The target is the bacterial DNA-binding protein HU-beta.

Target sequence: MNKTDLAQSLAKKFELPVSKSNEVINHILELMTKALVKNDTIQLVGFGSFSVKKRKPREGRNPRSGEIIKIPARKAIGFSVGKALKDAINKK

Starting binder sequence: GEEEVRARAEGFLNGLAEEYPSFPRDKIEVLAENIINLKKQQDNDPLYVFAIPIFIGILLVYMGVDPDEPEGAEAEDQLYDELEEVLQ

Computed backbone of the complex, before any changes:
């Protein structure tokens, strides 16, 4: 499921133009991105929470030279699955 | 092509099922299809940035791993690296 699928589904459910549904989704993504850039957590009750996590430094291998290189600590977006979603994906 | 990504995805997921007894083997086909869909989104859909962490979070639930514990945080980091390799 991609953004276009979401926009079409939202437009159908709420009887909106697809262009308006795209605007809503784009704005939500913008707000989420801005929050994460500021190192804030996004909590969506019943779904889960997004946060910025630091990934540990690692040693890697340069594929061209074979040299061991240090991969620095870096940031990633983490997601913690909420209880309702956890129960739903385990339901048969 | 898509067949190569599917093979890498299935190899990755079968590896998780071997290492983590709680991992549901009956979901491997669906999860592989989800990885194929992530590949299609990779450079073309702004949801991709959020879809990846959601997918990893779901994998951690299936593995029975808490990413807030040190071992779980290490497993989470490993999943990011392995998924990036699958999606190349």
């Amino acid at each position: 499921m991609n953004k276009t699928d979401l926009a079409q589904s939202l437009a159908k459910k709420f009887e909106l133009p697809v262009s308006k549904s795209n605007e809503v989704i784009n704005h939500i993504l913008e707000l989420m991105t801005k929050a994460l850039v500021k190192n804030d957590t996004i909590q969506l009750v019943g779904f889960g929470s997004f946060s910025v996590k630091k990934r540990k430094p690692r040693e890697g291998r340069n594929p061209r030279s074979g040299e061991i290189i240090k991969i620095p600590a870096r940031k990633a977006i983490g997601f913690s699955v909420g209880k309702a979603l956890k129960d739903a994906i385990n339901k048969k | 092509g898509e067949e190569e990504v599917r093979a890498r995805a299935e190899g990755f997921l079968n590896g998780l099922a071997e290492e983590y007894p709680s991992f549901p083997r009956d979901k491997i086909e669906v999860l592989a299809e989800n990885i194929i869909n992530l590949k299609k989104q990779q450079d073309n859909d702004p949801l991709y940035v959020f879809a990846i962490p959601i997918f990893i979070g779901i994998l951690l639930v299936y593995m029975g791993v808490d990413p807030d514990e040190p071992e779980g945080a290490e497993a989470e980091d490993q999943l990011y690296d392995e998924l990036e390799e699958v999606l190349q």

All structures and binding changes described here come from computation, and none has been checked by experiment.

## Design 1: I54S and E84Q

In the starting binder, I54 on helix 3 packs against target F47, F50 and F79, while E84 on helix 4 forms a salt bridge with target R55. Substituting both is predicted to diminish binding, so the start remains the running best. S54 only grazes target F50 and F79, and Q84 has no stable partner. Lost hydrophobic packing and lost charge pairing could each be responsible.

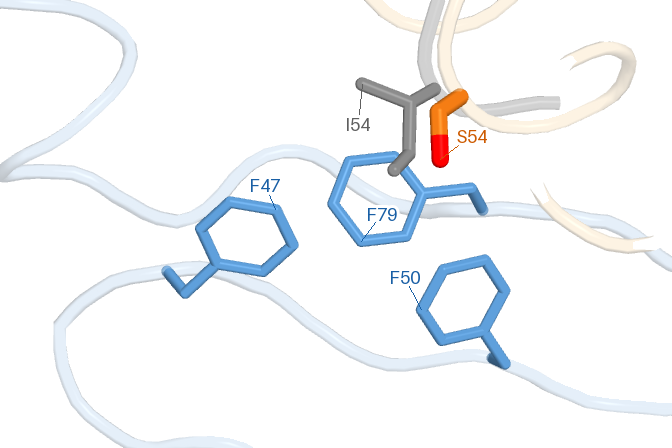
I54S beside target F47, F50 and F79, with the old side chain gray, the new one orange and target residues blue. Dashes in these pictures mark polar contacts in a single prediction; the text counts only contacts that most of the models share.

## Design 2: P53L and D77Q

Binder P53, in helix 3, rests on target I77 and G78. Binder D77, in helix 4, makes a salt bridge and a backbone hydrogen bond with target R55. The pair is predicted to be very damaging and is dropped. No reliable bound arrangement emerges, so crowding by leucine and loss of the aspartate's charge are only possible explanations.

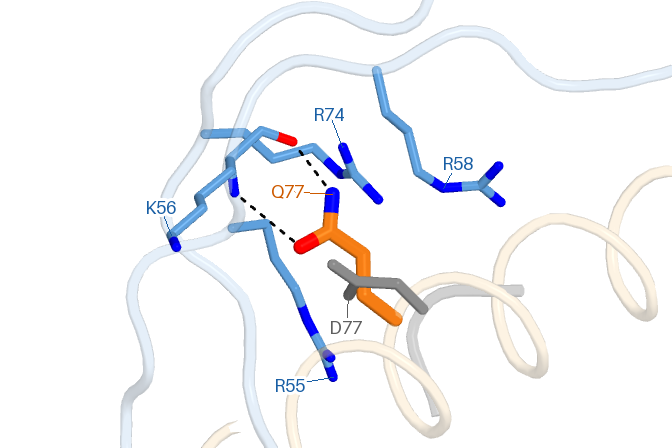
D77Q with target R55, K56, R58 and R74.

## Design 3: P53F and D81S

Phenylalanine replaces the proline lying against target I77 and G78, and serine replaces D81, a helix 4 residue that pairs with target R55, R58 and R74. Affinity is expected to fall sharply, and neither is kept. The binder cannot be placed with confidence. The ring may be too large for its site, and serine cannot balance the arginines' charge.

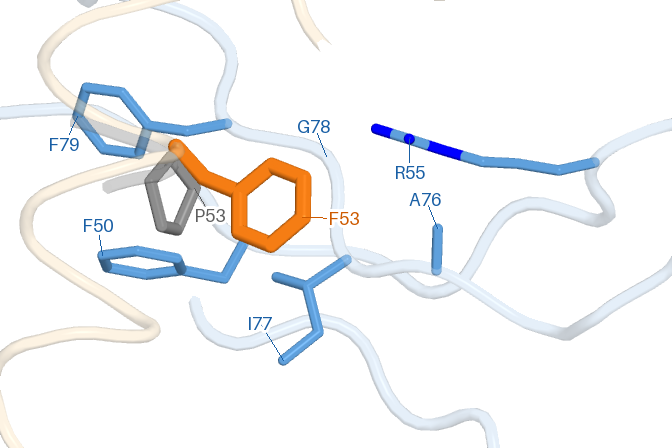
P53F with target F50, I77, G78 and F79.

## Design 4: A51M and Y62F

Both positions lie in binder helix 3. A51 has no steady contact with the target, whereas Y62 packs against target I89 and hydrogen-bonds to its backbone. The combination is predicted to boost binding and becomes the running best. F62 keeps the packing without the hydrogen bond, and M51 gains no lasting partner. The hydroxyl thus seems dispensable, but the contacts do not explain the gain.

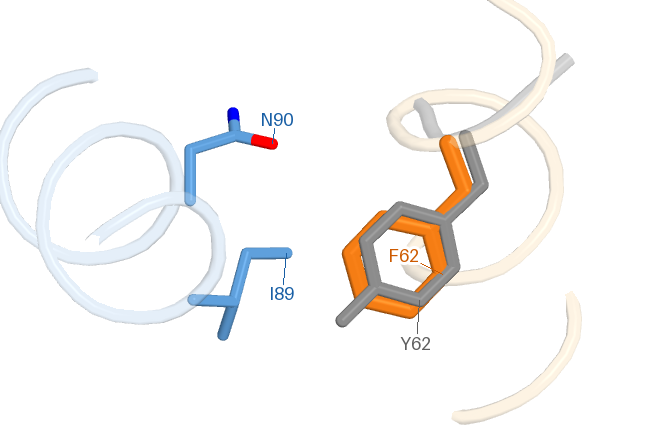
Y62F beside target I89 and N90.

## Design 5: K27F and D81Q

Binder K27, on helix 2, just brushes target I89, while D81 forms salt bridges with target R55, R58 and R74. These substitutions are predicted to be highly harmful and are discarded. The model finds no convincing complex. Both designs that neutralize D81 fare badly, suggesting that its charge matters, although each carries another change.

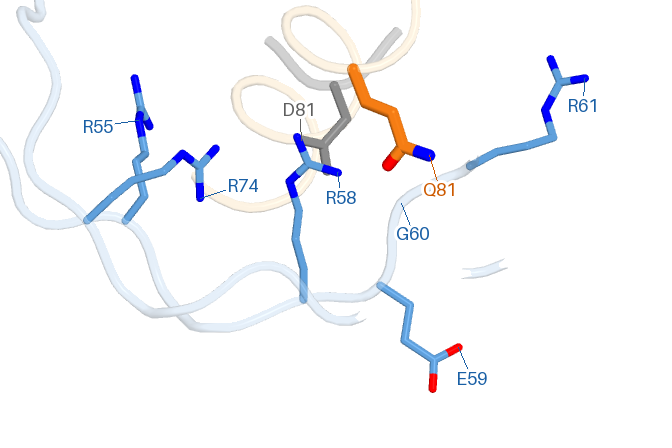
D81Q with target R55, R58, R61 and R74.

## Design 6: D45P and I54V

D45, in the binder loop before helix 3, hydrogen-bonds to the backbone of target K3. Binder I54 sits against target F47, F50 and F79. Changing them is expected to reduce affinity, and the running best stands. V54 reaches the same phenylalanines, but P45 loses hold of the target, and binder Q41 no longer hydrogen-bonds to target M1. A looser grip on the target's N-terminus is a plausible cause, though the smaller valine may also fit less snugly.

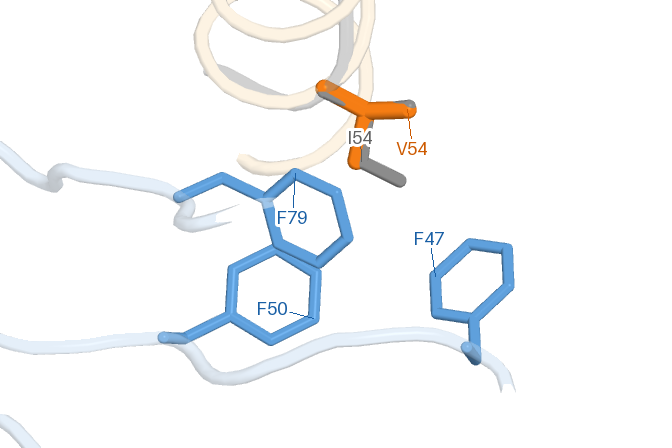
I54V among target F47, F50 and F79.

## Design 7: P53I and D77E

Isoleucine takes the place of the proline touching target I77 and G78, and glutamate lengthens the acid paired with target R55. This is predicted to diminish binding greatly, so both are set aside. Again the binder's placement is uncertain. Because the negative charge survives, suspicion falls on position 53, where every larger replacement accompanies a steep predicted loss. None of them is tested alone, however.

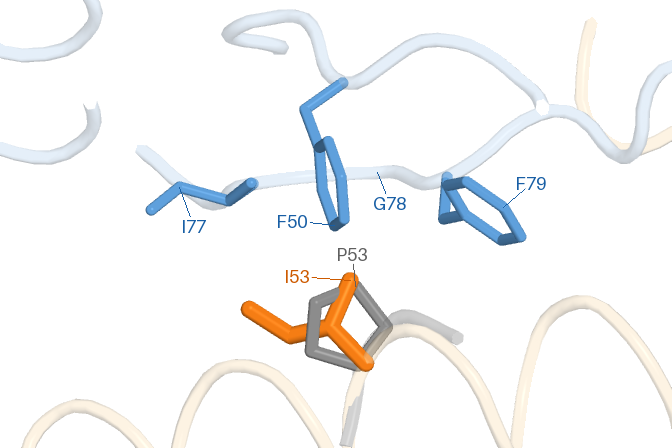
P53I with target F50, I77, G78 and F79.

## Design 8: L47S and F62Y

Binder loop residue L47 packs against target N2 and K3, and binder F62 against target I89. The design is predicted to be severely damaging and is not adopted. S47 touches target L29 instead, while Y62 packs on I89 without regaining its hydrogen bond. Since the starting binder accommodates tyrosine, losing the leucine's nonpolar bulk seems the likelier cause.

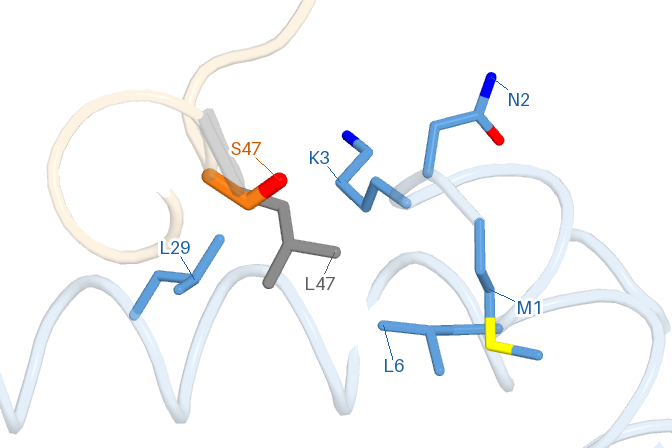
L47S with target N2, K3, L6 and L29.

## Design 9: V49K and P67L

Binder V49, in helix 3, lightly touches target I77, and binder loop residue P67 grazes target K53. The substitutions are predicted to be tolerated, with essentially no change in binding, and are not carried forward. K49 hydrogen-bonds to target T33 and packs against T33 and I77, while L67 has no stable contact. The added contacts bring no net benefit, perhaps because immobilizing a flexible lysine has its own cost.

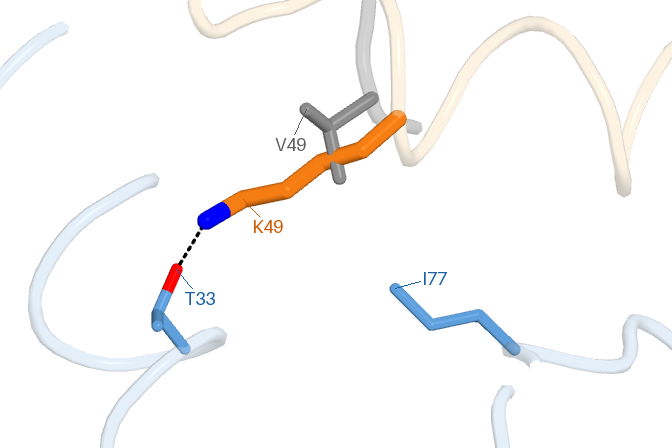
V49K beside target T33 and I77.

## Design 10: K27W and Y80E

Binder K27 makes only glancing contact with target I89. Y80, on binder helix 4, packs against target R55 and hydrogen-bonds to the backbone of target I77. The pair is predicted to be harmless but no improvement, leaving the running best in place. W27 remains peripheral, and E80 forms salt bridges with target K53 and R55. These may be offset by the loss of the tyrosine's hydrogen bond and of the bridge from binder D81 to target R74.

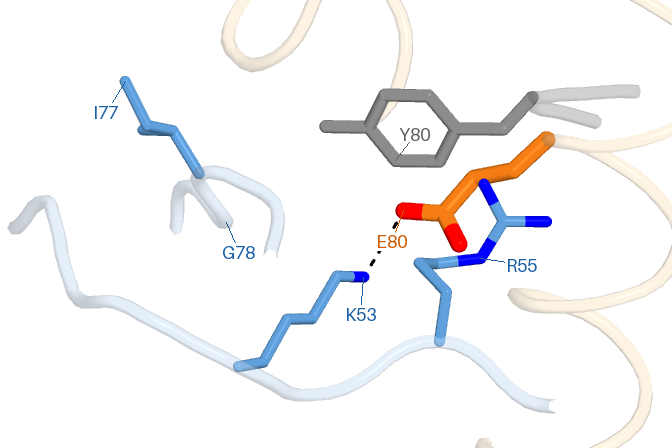
Y80E with target K53, R55, I77 and G78.

## Design 11: G57A and D77Y

Binder G57, in helix 3, lies just within reach of target F79 and V81, and binder D77 pairs with target R55. A large reduction in affinity is expected, and the design is dropped. A57 packs on target F79. Y77 lies against R55 with no salt bridge, and binder E74 loses its bridge to target K56. Weaker charge pairing is a likely contributor, though the added methyl could also crowd helix 3.

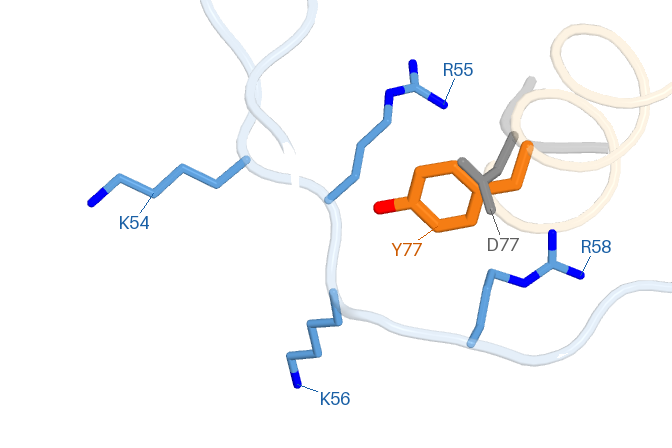
D77Y with target K54, R55, K56 and R58.

## Design 12: Q41M and V49P

Q41, on binder helix 2, hydrogen-bonds to the backbone of target M1 and packs against target N2. Binder V49 skims target I77. Together the substitutions are predicted to be advantageous, giving a new running best. M41 retains only the packing, P49 still skims I77, and binder E84 gains a salt bridge to target R74. Proline may steady the start of helix 3, but the contacts give no clear explanation or way to divide the credit.

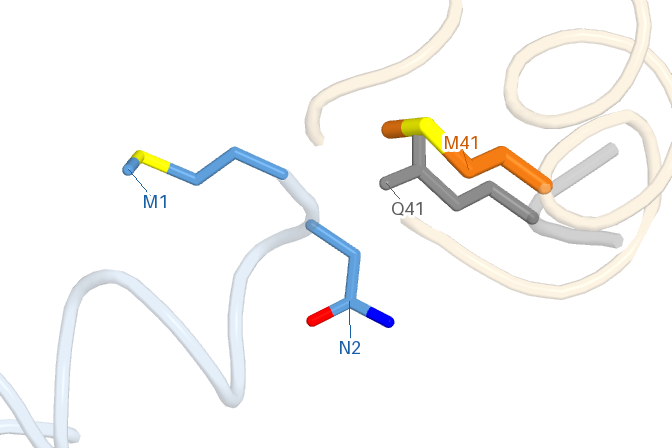
Q41M beside target M1 and N2.

## Design 13: D45E and E84R

Binder D45 hydrogen-bonds to the backbone of target K3, and binder E84 now pairs with target R55, R58 and R74. The changes are predicted to be harmful and are not kept. E45 preserves the hydrogen bond, although neighboring P46 loses contact with target L29. R84 gives up the salt bridges and puts a positive charge near target R55, so repulsion probably contributes.

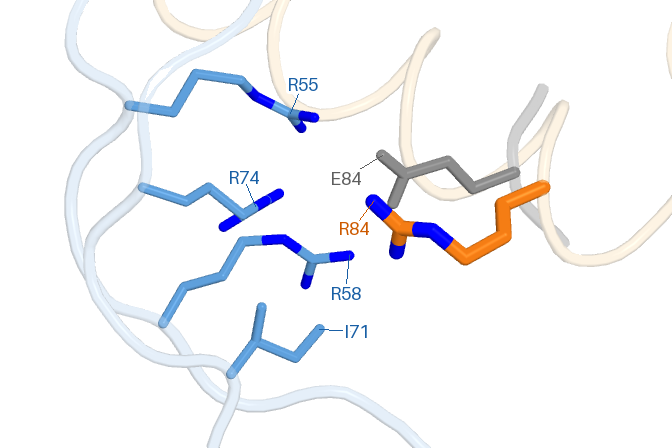
E84R with target R55, R58, I71 and R74.

## Design 14: D45E and E76S

The same substitution at D45, next to target K3, is combined with serine at binder E76, a helix 4 residue that packs and forms a salt bridge with target K53. This is expected to reduce affinity, so the running best is unchanged. S76 offers K53 only a hydrogen bond, which is probably a weaker link. E45 keeps its hydrogen bond, but binder P46 again parts from target L29, hinting that the longer acid shifts the loop.

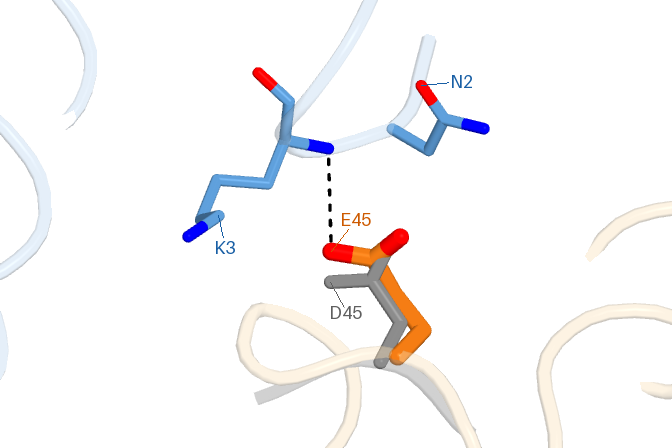
D45E beside target N2 and K3.

## Design 15: F62L and E76A

Binder F62 rests against target I89, and binder E76 pairs with target K53. Replacing both is predicted to diminish binding substantially, and neither change is retained. L62 still reaches I89, whereas A76 has no steady contact. The missing salt bridge likely matters, and leucine may cover I89 less well than an aromatic ring.

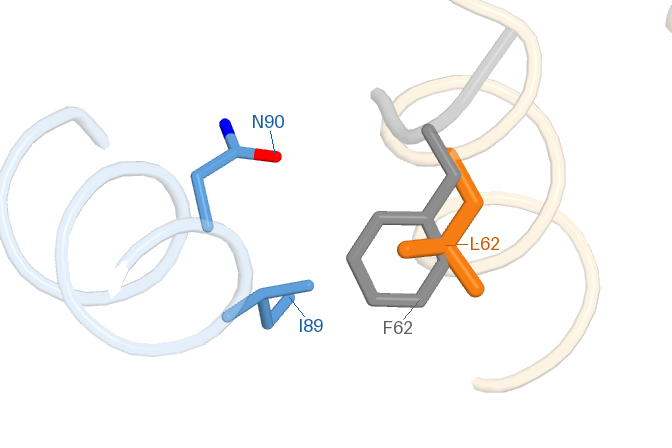
F62L beside target I89 and N90.

## Design 16: N37S and E76N

Binder N37, on helix 2, makes slight contact with target M1, and E76 is the binder's partner for target K53. The design is predicted to be damaging and is set aside. Neither new residue holds a contact with the target. Every neutral replacement of E76 comes with a predicted loss, which points to its charge even though none is tested in isolation.

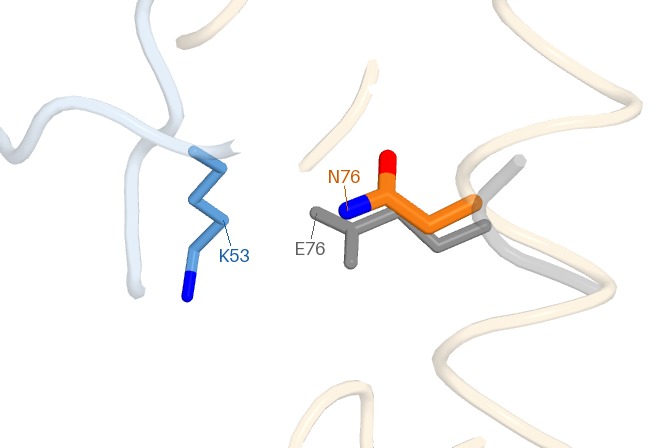
E76N beside target K53.

## Design 17: D68K and Y80E

Binder loop residue D68 has no stable target contact. Binder Y80 packs against target R55 and hydrogen-bonds to the backbone of target I77. The pair is expected to enhance affinity and becomes the running best. K68 also lacks a partner, while E80 forms salt bridges with target K53 and R55, and binder E85 gains one with target R58. Another acid plausibly suits this basic surface. Yet Y80E gave no net predicted gain in design 10, so the benefit may depend on D68K or on the other differences between those designs.

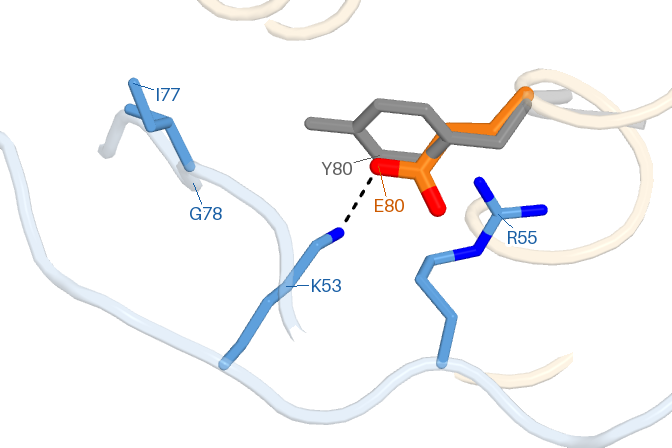
Y80E with target K53, R55, I77 and G78.

## The final design and what the target favors

Design 17 is the best overall, carrying Q41M, V49P, A51M, Y62F, D68K and Y80E. It is predicted to bind far better than the start, and its interface is modelled with confidence.

Final binder sequence: GEEEVRARAEGFLNGLAEEYPSFPRDKIEVLAENIINLKKMQDNDPLYPFMIPIFIGILLVFMGVDPKEPEGAEAEDQLEDELEEVLQ

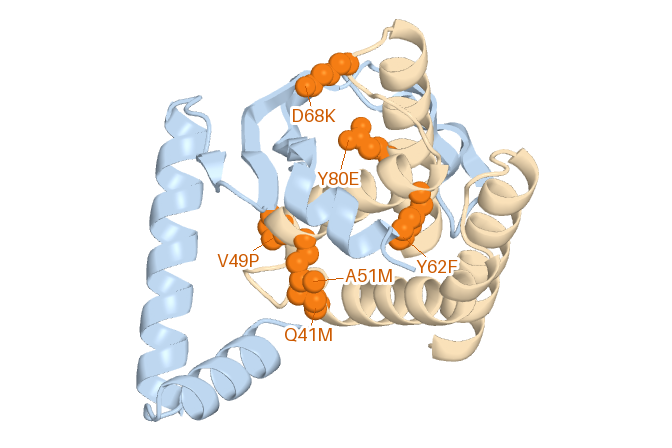
The final complex, with the target pale blue, the binder pale orange and side chains that differ from the start as orange spheres.

The predictions favor a binder with a hydrophobic face and an acidic helix, though the paired substitutions make each position's role an inference. On helix 3, binder F50 and I54 meet the nonpolar surface formed by target L29, M32, L36, F47, F50 and F79, while binder I58, V61 and F62 cover target I89. Compact residues are favored at binder P53 and G57, and an aromatic ring at 62. Near the target's N-terminus, the preferred binder loop keeps D45 for its hydrogen bond and L47 for packing.

On helix 4, the predictions favor acids at binder 76, 77, 81 and 84, joined in the final design by E74, E80 and E85. These face target K53, R55, K56, R58 and R74. The changes to avoid are neutralizing or reversing those charges, enlarging P53, and putting a small polar residue in place of L47 or I54.